# Side-chain substitutions in a minibinder against DNA polymerase subunit beta

Target, DNA polymerase subunit beta from Desulfosarcina ovata (possibly a single domain): MLKWPSRDEVKKALRQWLEKQMVTHPEITKLGYFGSLAKGNWGVGSDLDLIVIIKDSSIPFEKRPIPWNFEMLPVPTDILIYTAKEWQNMQKKGGRFVDTIEKEAVWLYQDNKI

Starting minibinder, 63 residues: MTFEELLEEFVRSYRRKARRFAELPPDPAEMMRRRFLQNVRFLRLVGVSREEAARRFRERLAQ

The site combined an acidic cluster on the target (Asp47, Asp49, Asp78) with largely nonpolar surfaces around Trp4, Phe61 and Pro74 to Pro76. The binder met it mainly through two helices and the loop between them. All structures and effects described here were computed, and none rests on a binding measurement. Each design was compared with the template, meaning the best design up to that point.

## M31F+R44M

The predicted effect of M31F+R44M on the starting design was positive. In the binder's second helix, Met31 had packed against target Phe61, whereas Phe31 also reached Glu62 and Leu80. Position 44 made no stable target contact as either Arg or Met. Fuller coverage of a mostly nonpolar patch by the ring was a plausible explanation, although the substitutions were not tested separately. This design became the template.

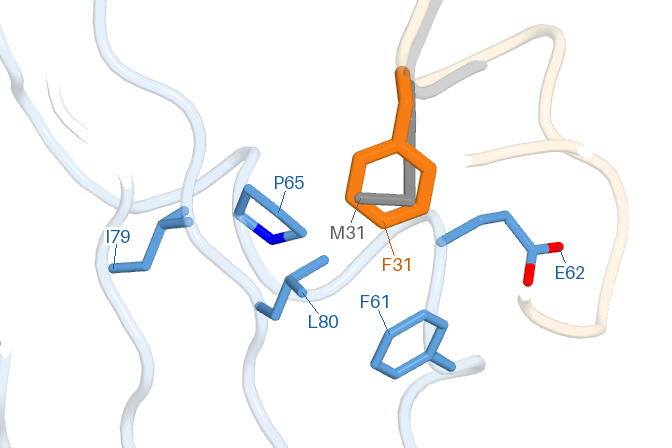
M31F beside target Phe61, Glu62, Pro65, Ile79 and Leu80, with the old side chain in gray, the new one in orange and target residues in blue. The close-ups each come from a single predicted structure, whose polar contacts are dashed; the discussion ignores those that don't recur across predictions.

## R34Y

R34Y had a strongly negative predicted effect. From the second helix, binder Arg34 had hydrogen-bonded to the backbone of target Glu62 and rested against Pro65. Tyr34 gave up both interactions and lay against target Phe70 instead. The new aromatic contact apparently could not replace a long, flexible hydrogen-bond donor, and the template was kept.

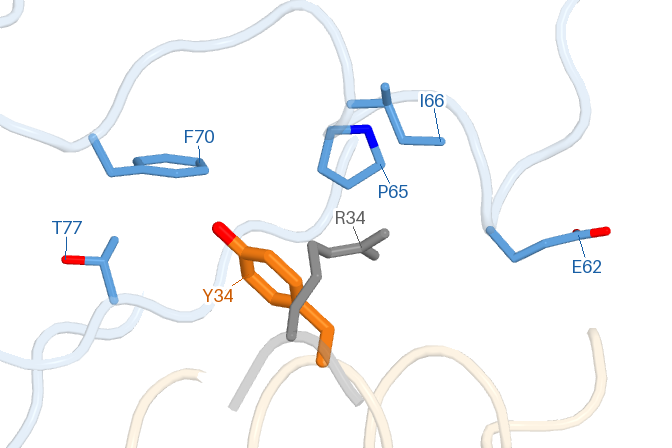
R34Y with target Glu62, Pro65, Ile66, Phe70 and Thr77.

## R35K+F42Y

For R35K+F42Y, both in the second helix, the predicted effect was large and negative. Binder Lys35 preserved the salt bridges of Arg35 to target Asp47 and Asp78, but its packing shifted from Asp47 and Pro76 to Asp78. Binder Phe42 had covered target Pro74, Val75 and Pro76, while Tyr42 retained only Pro76. Either loss of packing could have contributed, and conserving charge and aromatic character was not enough.

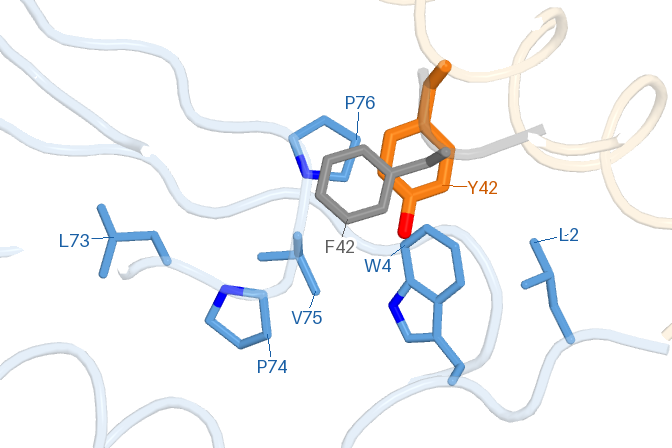
F42Y with target Leu2, Trp4, Leu73, Pro74, Val75 and Pro76.

## E9D+R34L

Combining E9D with R34L produced a markedly negative predicted effect. In the first helix, binder Glu9 had packed against target Val44, which the shorter Asp9 only grazed. Binder Leu34 could not form the side-chain hydrogen bond to the target Glu62 backbone and made only marginal contact with Pro65 and Ile66. This agreed with the earlier loss of Arg34, although Asp9 may have shared the cost.

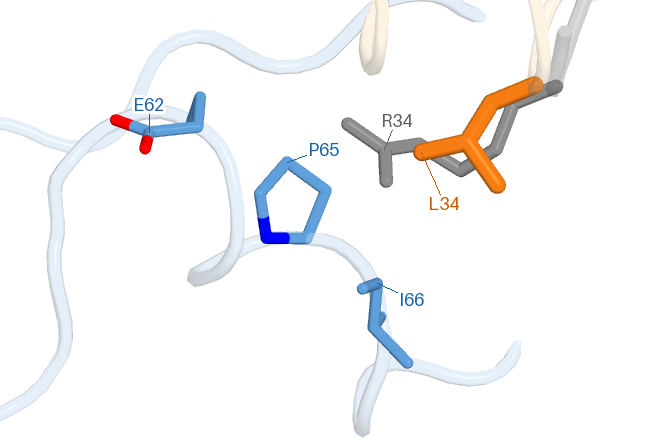
R34L with target Glu62, Pro65 and Ile66.

## E9R+L24P

The predicted effect of E9R+L24P was negative. Binder Arg9 kept the contact with target Val44 and added a hydrogen bond to its backbone. At the end of the first helix, however, Pro24 lost the packing of Leu24 against target Leu80, and binder Phe21 came away from target Asp78. Proline lacks the reach of leucine and can distort a helix, making it the likelier cause, though the two effects could not be separated.

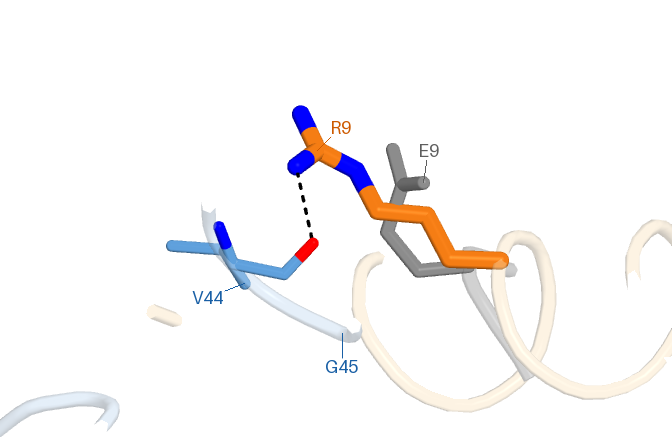
E9R with target Val44 and Gly45.

## E9Q+V46F

With E9Q+V46F, the predicted effect was positive. Binder Gln9 lay against target Val44 as Glu9 had, but without a charge. In the second helix, Val46 had made no lasting target contact, whereas the larger Phe46 reached target Leu2. Binder Phe42 also gained contact with target Trp4, and binder Glu5 with target Val44. Added hydrophobic packing, a neutral residue beside a nonpolar one, or both may have helped. The pair was carried forward in the new template.

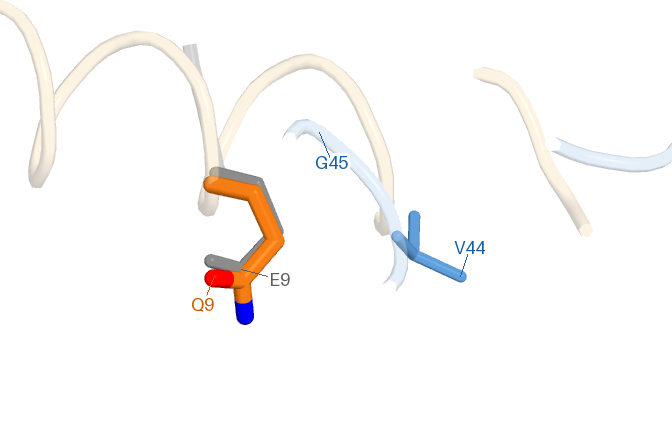
E9Q with target Val44 and Gly45.

## E30R+Q38N

E30R+Q38N gave a strongly negative predicted effect. Both positions lay in the second helix. Binder Arg30 packed against target Glu62 like Glu30 before it, with no salt bridge despite the now complementary charge. Binder Asn38 kept the hydrogen bond of Gln38 to the target Thr77 backbone but lost the packing on Pro76. Elsewhere, binder Lys17 lost its salt bridge to target Asp78. The shorter amide may have seated the helix less well, but its role was not isolated.

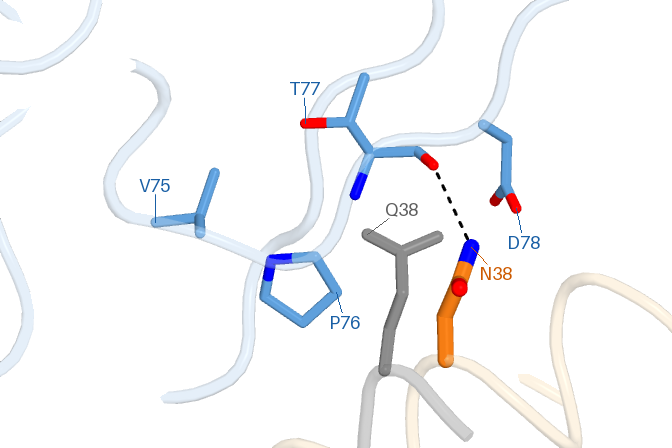
Q38N with target Val75, Pro76, Thr77 and Asp78.

## K17P+E30K

The K17P+E30K design showed a severely negative predicted effect. No reliable binding pose emerged, so its new contacts could not be assessed. In the template, binder Lys17 had formed salt bridges to target Asp47, Asp49 and Asp78, and binder Glu30 had touched target Glu62. Proline removed that charge and placed a helix-breaking residue within the first helix, a likely source of trouble, although Lys30 could not be excluded.

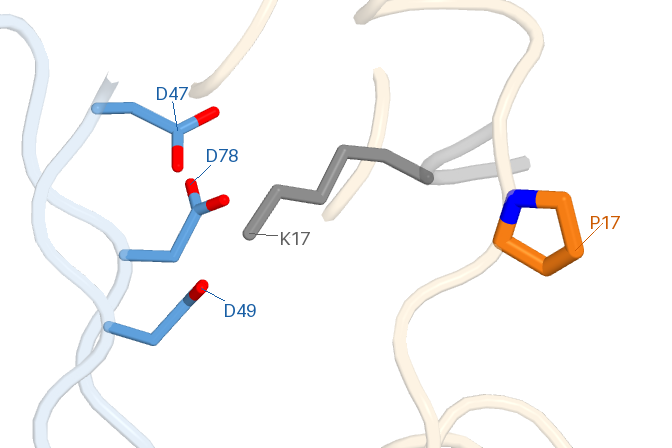
K17P, laid onto the earlier design's pose, with target Asp47, Asp49 and Asp78.

## R34Y+F46V

Pairing R34Y with the reversion F46V had a large negative predicted effect. Binder Tyr34 lost the arginine's interactions with target Glu62 and Pro65, this time finding no stable alternative. Binder Val46 no longer reached target Leu2. Because R34Y had already been costly alone, this design could not establish how much Phe46 was worth.

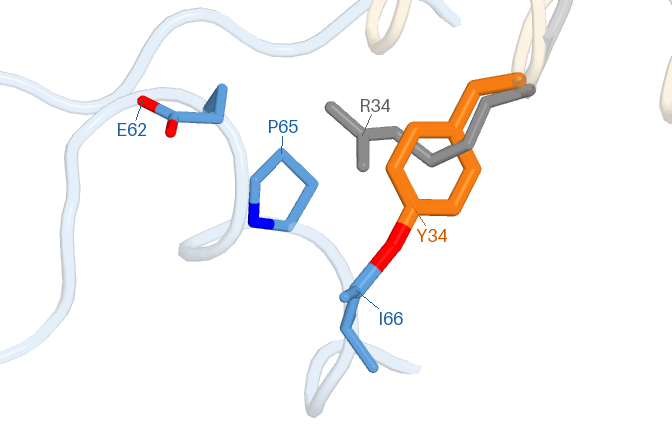
R34Y with target Glu62, Pro65 and Ile66.

## Q9Y+Q38H

For Q9Y+Q38H, the predicted effect was sharply negative. Binder Gln9 had rested on target Val44, while binder Gln38 had packed on target Pro76 and hydrogen-bonded to the Thr77 backbone. Both flexible amides were replaced by rigid rings, which may have fitted poorly. The complex could not be modelled with confidence, leaving no new contacts to show which substitution mattered.

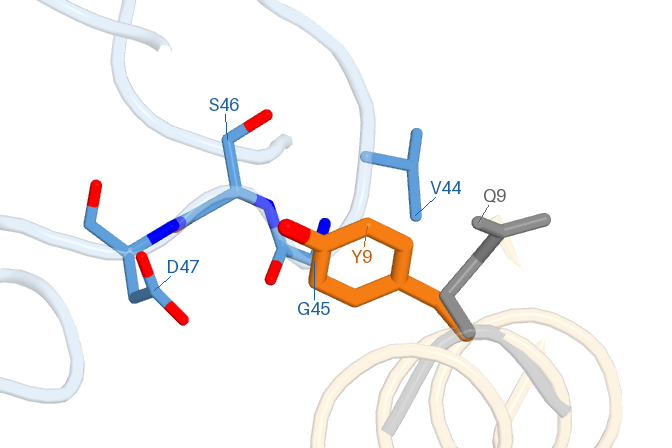
Q9Y, superimposed on the earlier design's pose, with target Val44, Gly45, Ser46 and Asp47.

## F31R

On its own, F31R had a negative predicted effect. Binder Phe31 had packed against target Phe61, Glu62 and Leu80, whereas Arg31 only brushed Phe61 and Leu80 and formed no salt bridge with Glu62. This suggested that the patch suited a broad hydrophobic side chain better than a charged one, in line with the earlier design containing M31F. Phe31 stayed in the template.

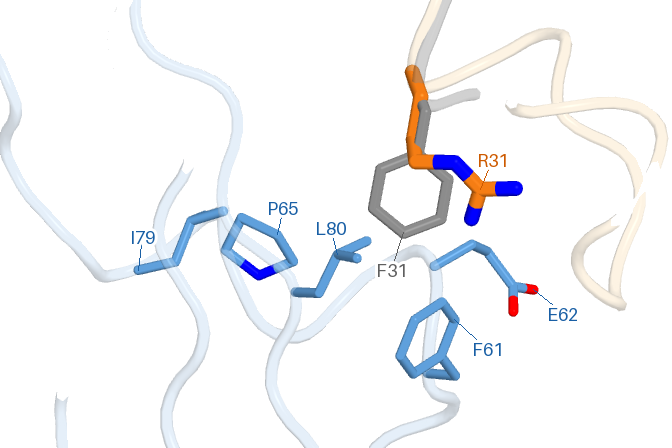
F31R with target Phe61, Glu62, Pro65, Ile79 and Leu80.

## P25L

The predicted effect of P25L was positive. In the loop between the binder helices, Pro25 had scarcely reached target Phe61, while Leu25 packed against it. Binder Phe31 also gained contact with target Pro65. The longer hydrophobic side chain probably covered Phe61 well enough to outweigh lost contacts, including those of binder Pro26 with target Phe61 and binder Arg35 with target Pro76. The template now included Leu25.

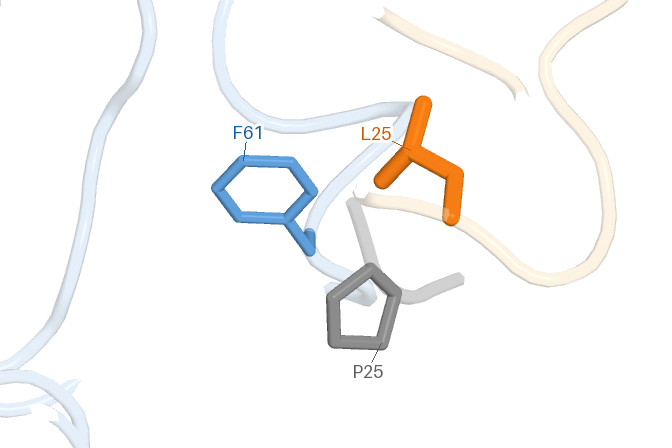
P25L with target Phe61.

## L25E+F42G

A strongly negative predicted effect followed from L25E+F42G. The binder could no longer be placed reliably on the target. Glu25 put a charge where leucine had met target Phe61, and Gly42 removed the ring that had covered target Pro74 to Pro76. Glycine also tends to destabilize helices. Losing hydrophobic contact at both ends of the site was a plausible cause, but the individual shares were unknown.

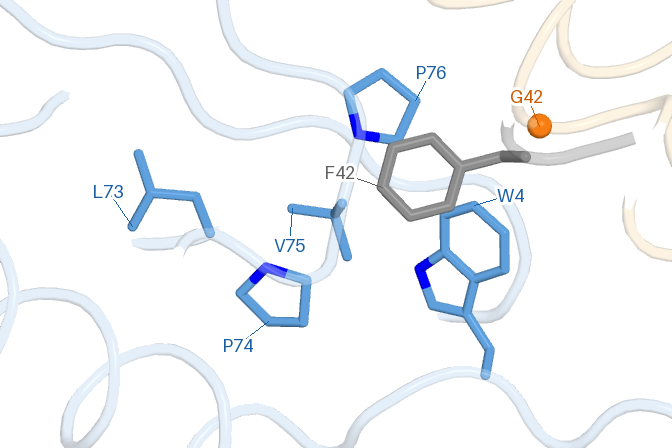
F42G with target Trp4, Leu73, Pro74, Val75 and Pro76.

## E30Q+F42H

E30Q+F42H was predicted to have a large negative effect. Binder Gln30 maintained the contact with target Glu62. Binder His42 packed on target Trp4, Val75 and Pro76, and exchanged the phenylalanine's packing on Pro74 for a hydrogen bond to that residue's backbone. These contacts did not readily explain the decline. A more polar ring may have been unfavorable on this nonpolar surface, as tyrosine may have been, but an effect of Gln30 remained possible.

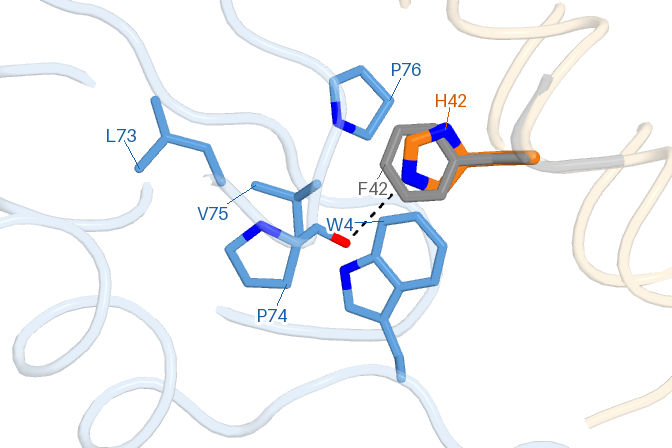
F42H with target Trp4, Leu73, Pro74, Val75 and Pro76.

## R35L+F46W

With R35L+F46W, the predicted effect was heavily negative. Binder Leu35 made no stable target contact, abandoning the salt bridges of Arg35 to target Asp47 and Asp78. Binder Trp46 still packed on target Leu2, but the backbone hydrogen bond from binder Met1 to that residue disappeared. Binder Ser13 gained a hydrogen bond to target Asp47. Lost charge pairing was the most evident explanation, though the bulkier tryptophan may also have contributed.

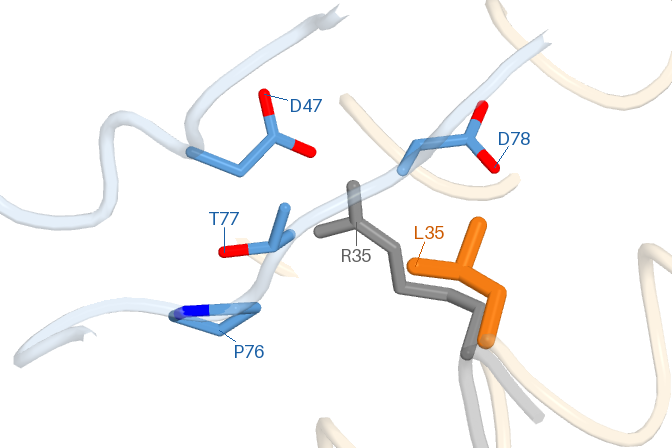
R35L with target Asp47, Pro76, Thr77 and Asp78.

## Q38H

Q38H alone had a strongly negative predicted effect. Binder Gln38 had packed on target Pro76 and Thr77 and hydrogen-bonded to the Thr77 backbone. His38 lost that bond and only skimmed target Phe70, Pro76 and Thr77. Together with the Asn38 design, this suggested that the position needed the length and flexibility of glutamine to combine packing with hydrogen bonding. The template was unchanged.

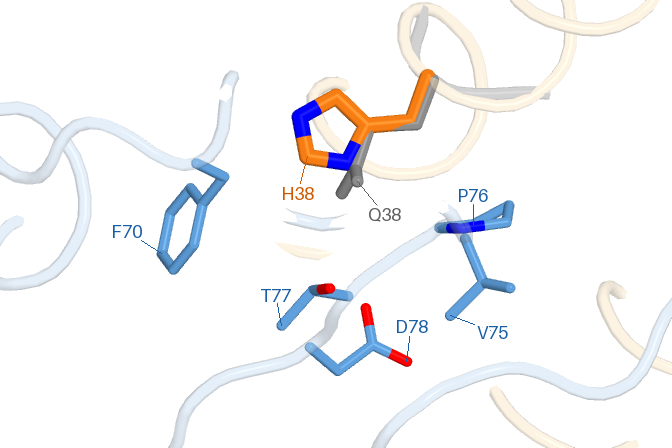
Q38H with target Phe70, Val75, Pro76, Thr77 and Asp78.

## Final design and target preferences

The best design overall was the template produced by P25L, carrying E9Q+P25L+M31F+R44M+V46F. Its predicted effect relative to the start was strongly positive, and its interface was modelled with confidence.

Final sequence: MTFEELLEQFVRSYRRKARRFAELLPDPAEFMRRRFLQNVRFLMLFGVSREEAARRFRERLAQ

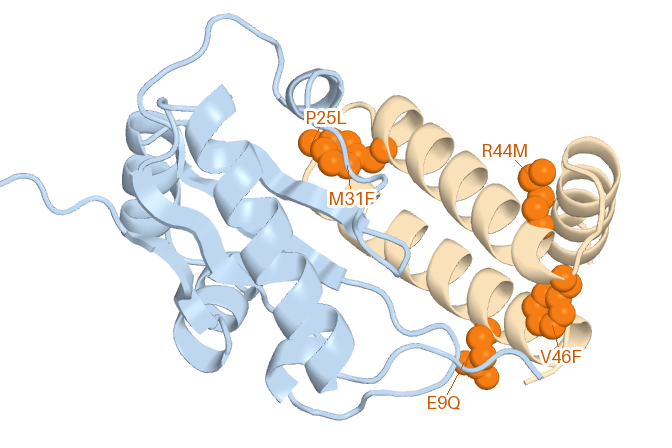
The whole final complex, with the target in pale blue, the binder in pale orange and side chains that differ from the start as orange spheres.

The predictions favored positive charge facing target Asp47, Asp49 and Asp78, supplied by binder Lys17, Arg20 and Arg35. They also favored binder Arg34 and Gln38, which combined packing with hydrogen bonds to the target backbone at Glu62 and Thr77.

Around this polar center, the models preferred hydrophobic side chains: binder Leu25 and Phe31 at target Phe61, Phe42 over target Pro74 to Pro76, and Phe46 at target Leu2. Binder Phe10 on target Trp4 and Phe21 on target Leu80 added packing but were never varied. Single substitutions supported Leu25, Phe31, Arg34 and Gln38, while evidence for the other varied positions came from pairs.

The predictions argued against proline at binder positions 17 and 24, charged or more polar replacements at the hydrophobic contacts, and exchanging Arg34, Arg35 or Gln38, even for the similar residues tried. The favored designs kept that polar center intact and extended the nonpolar packing at its edges.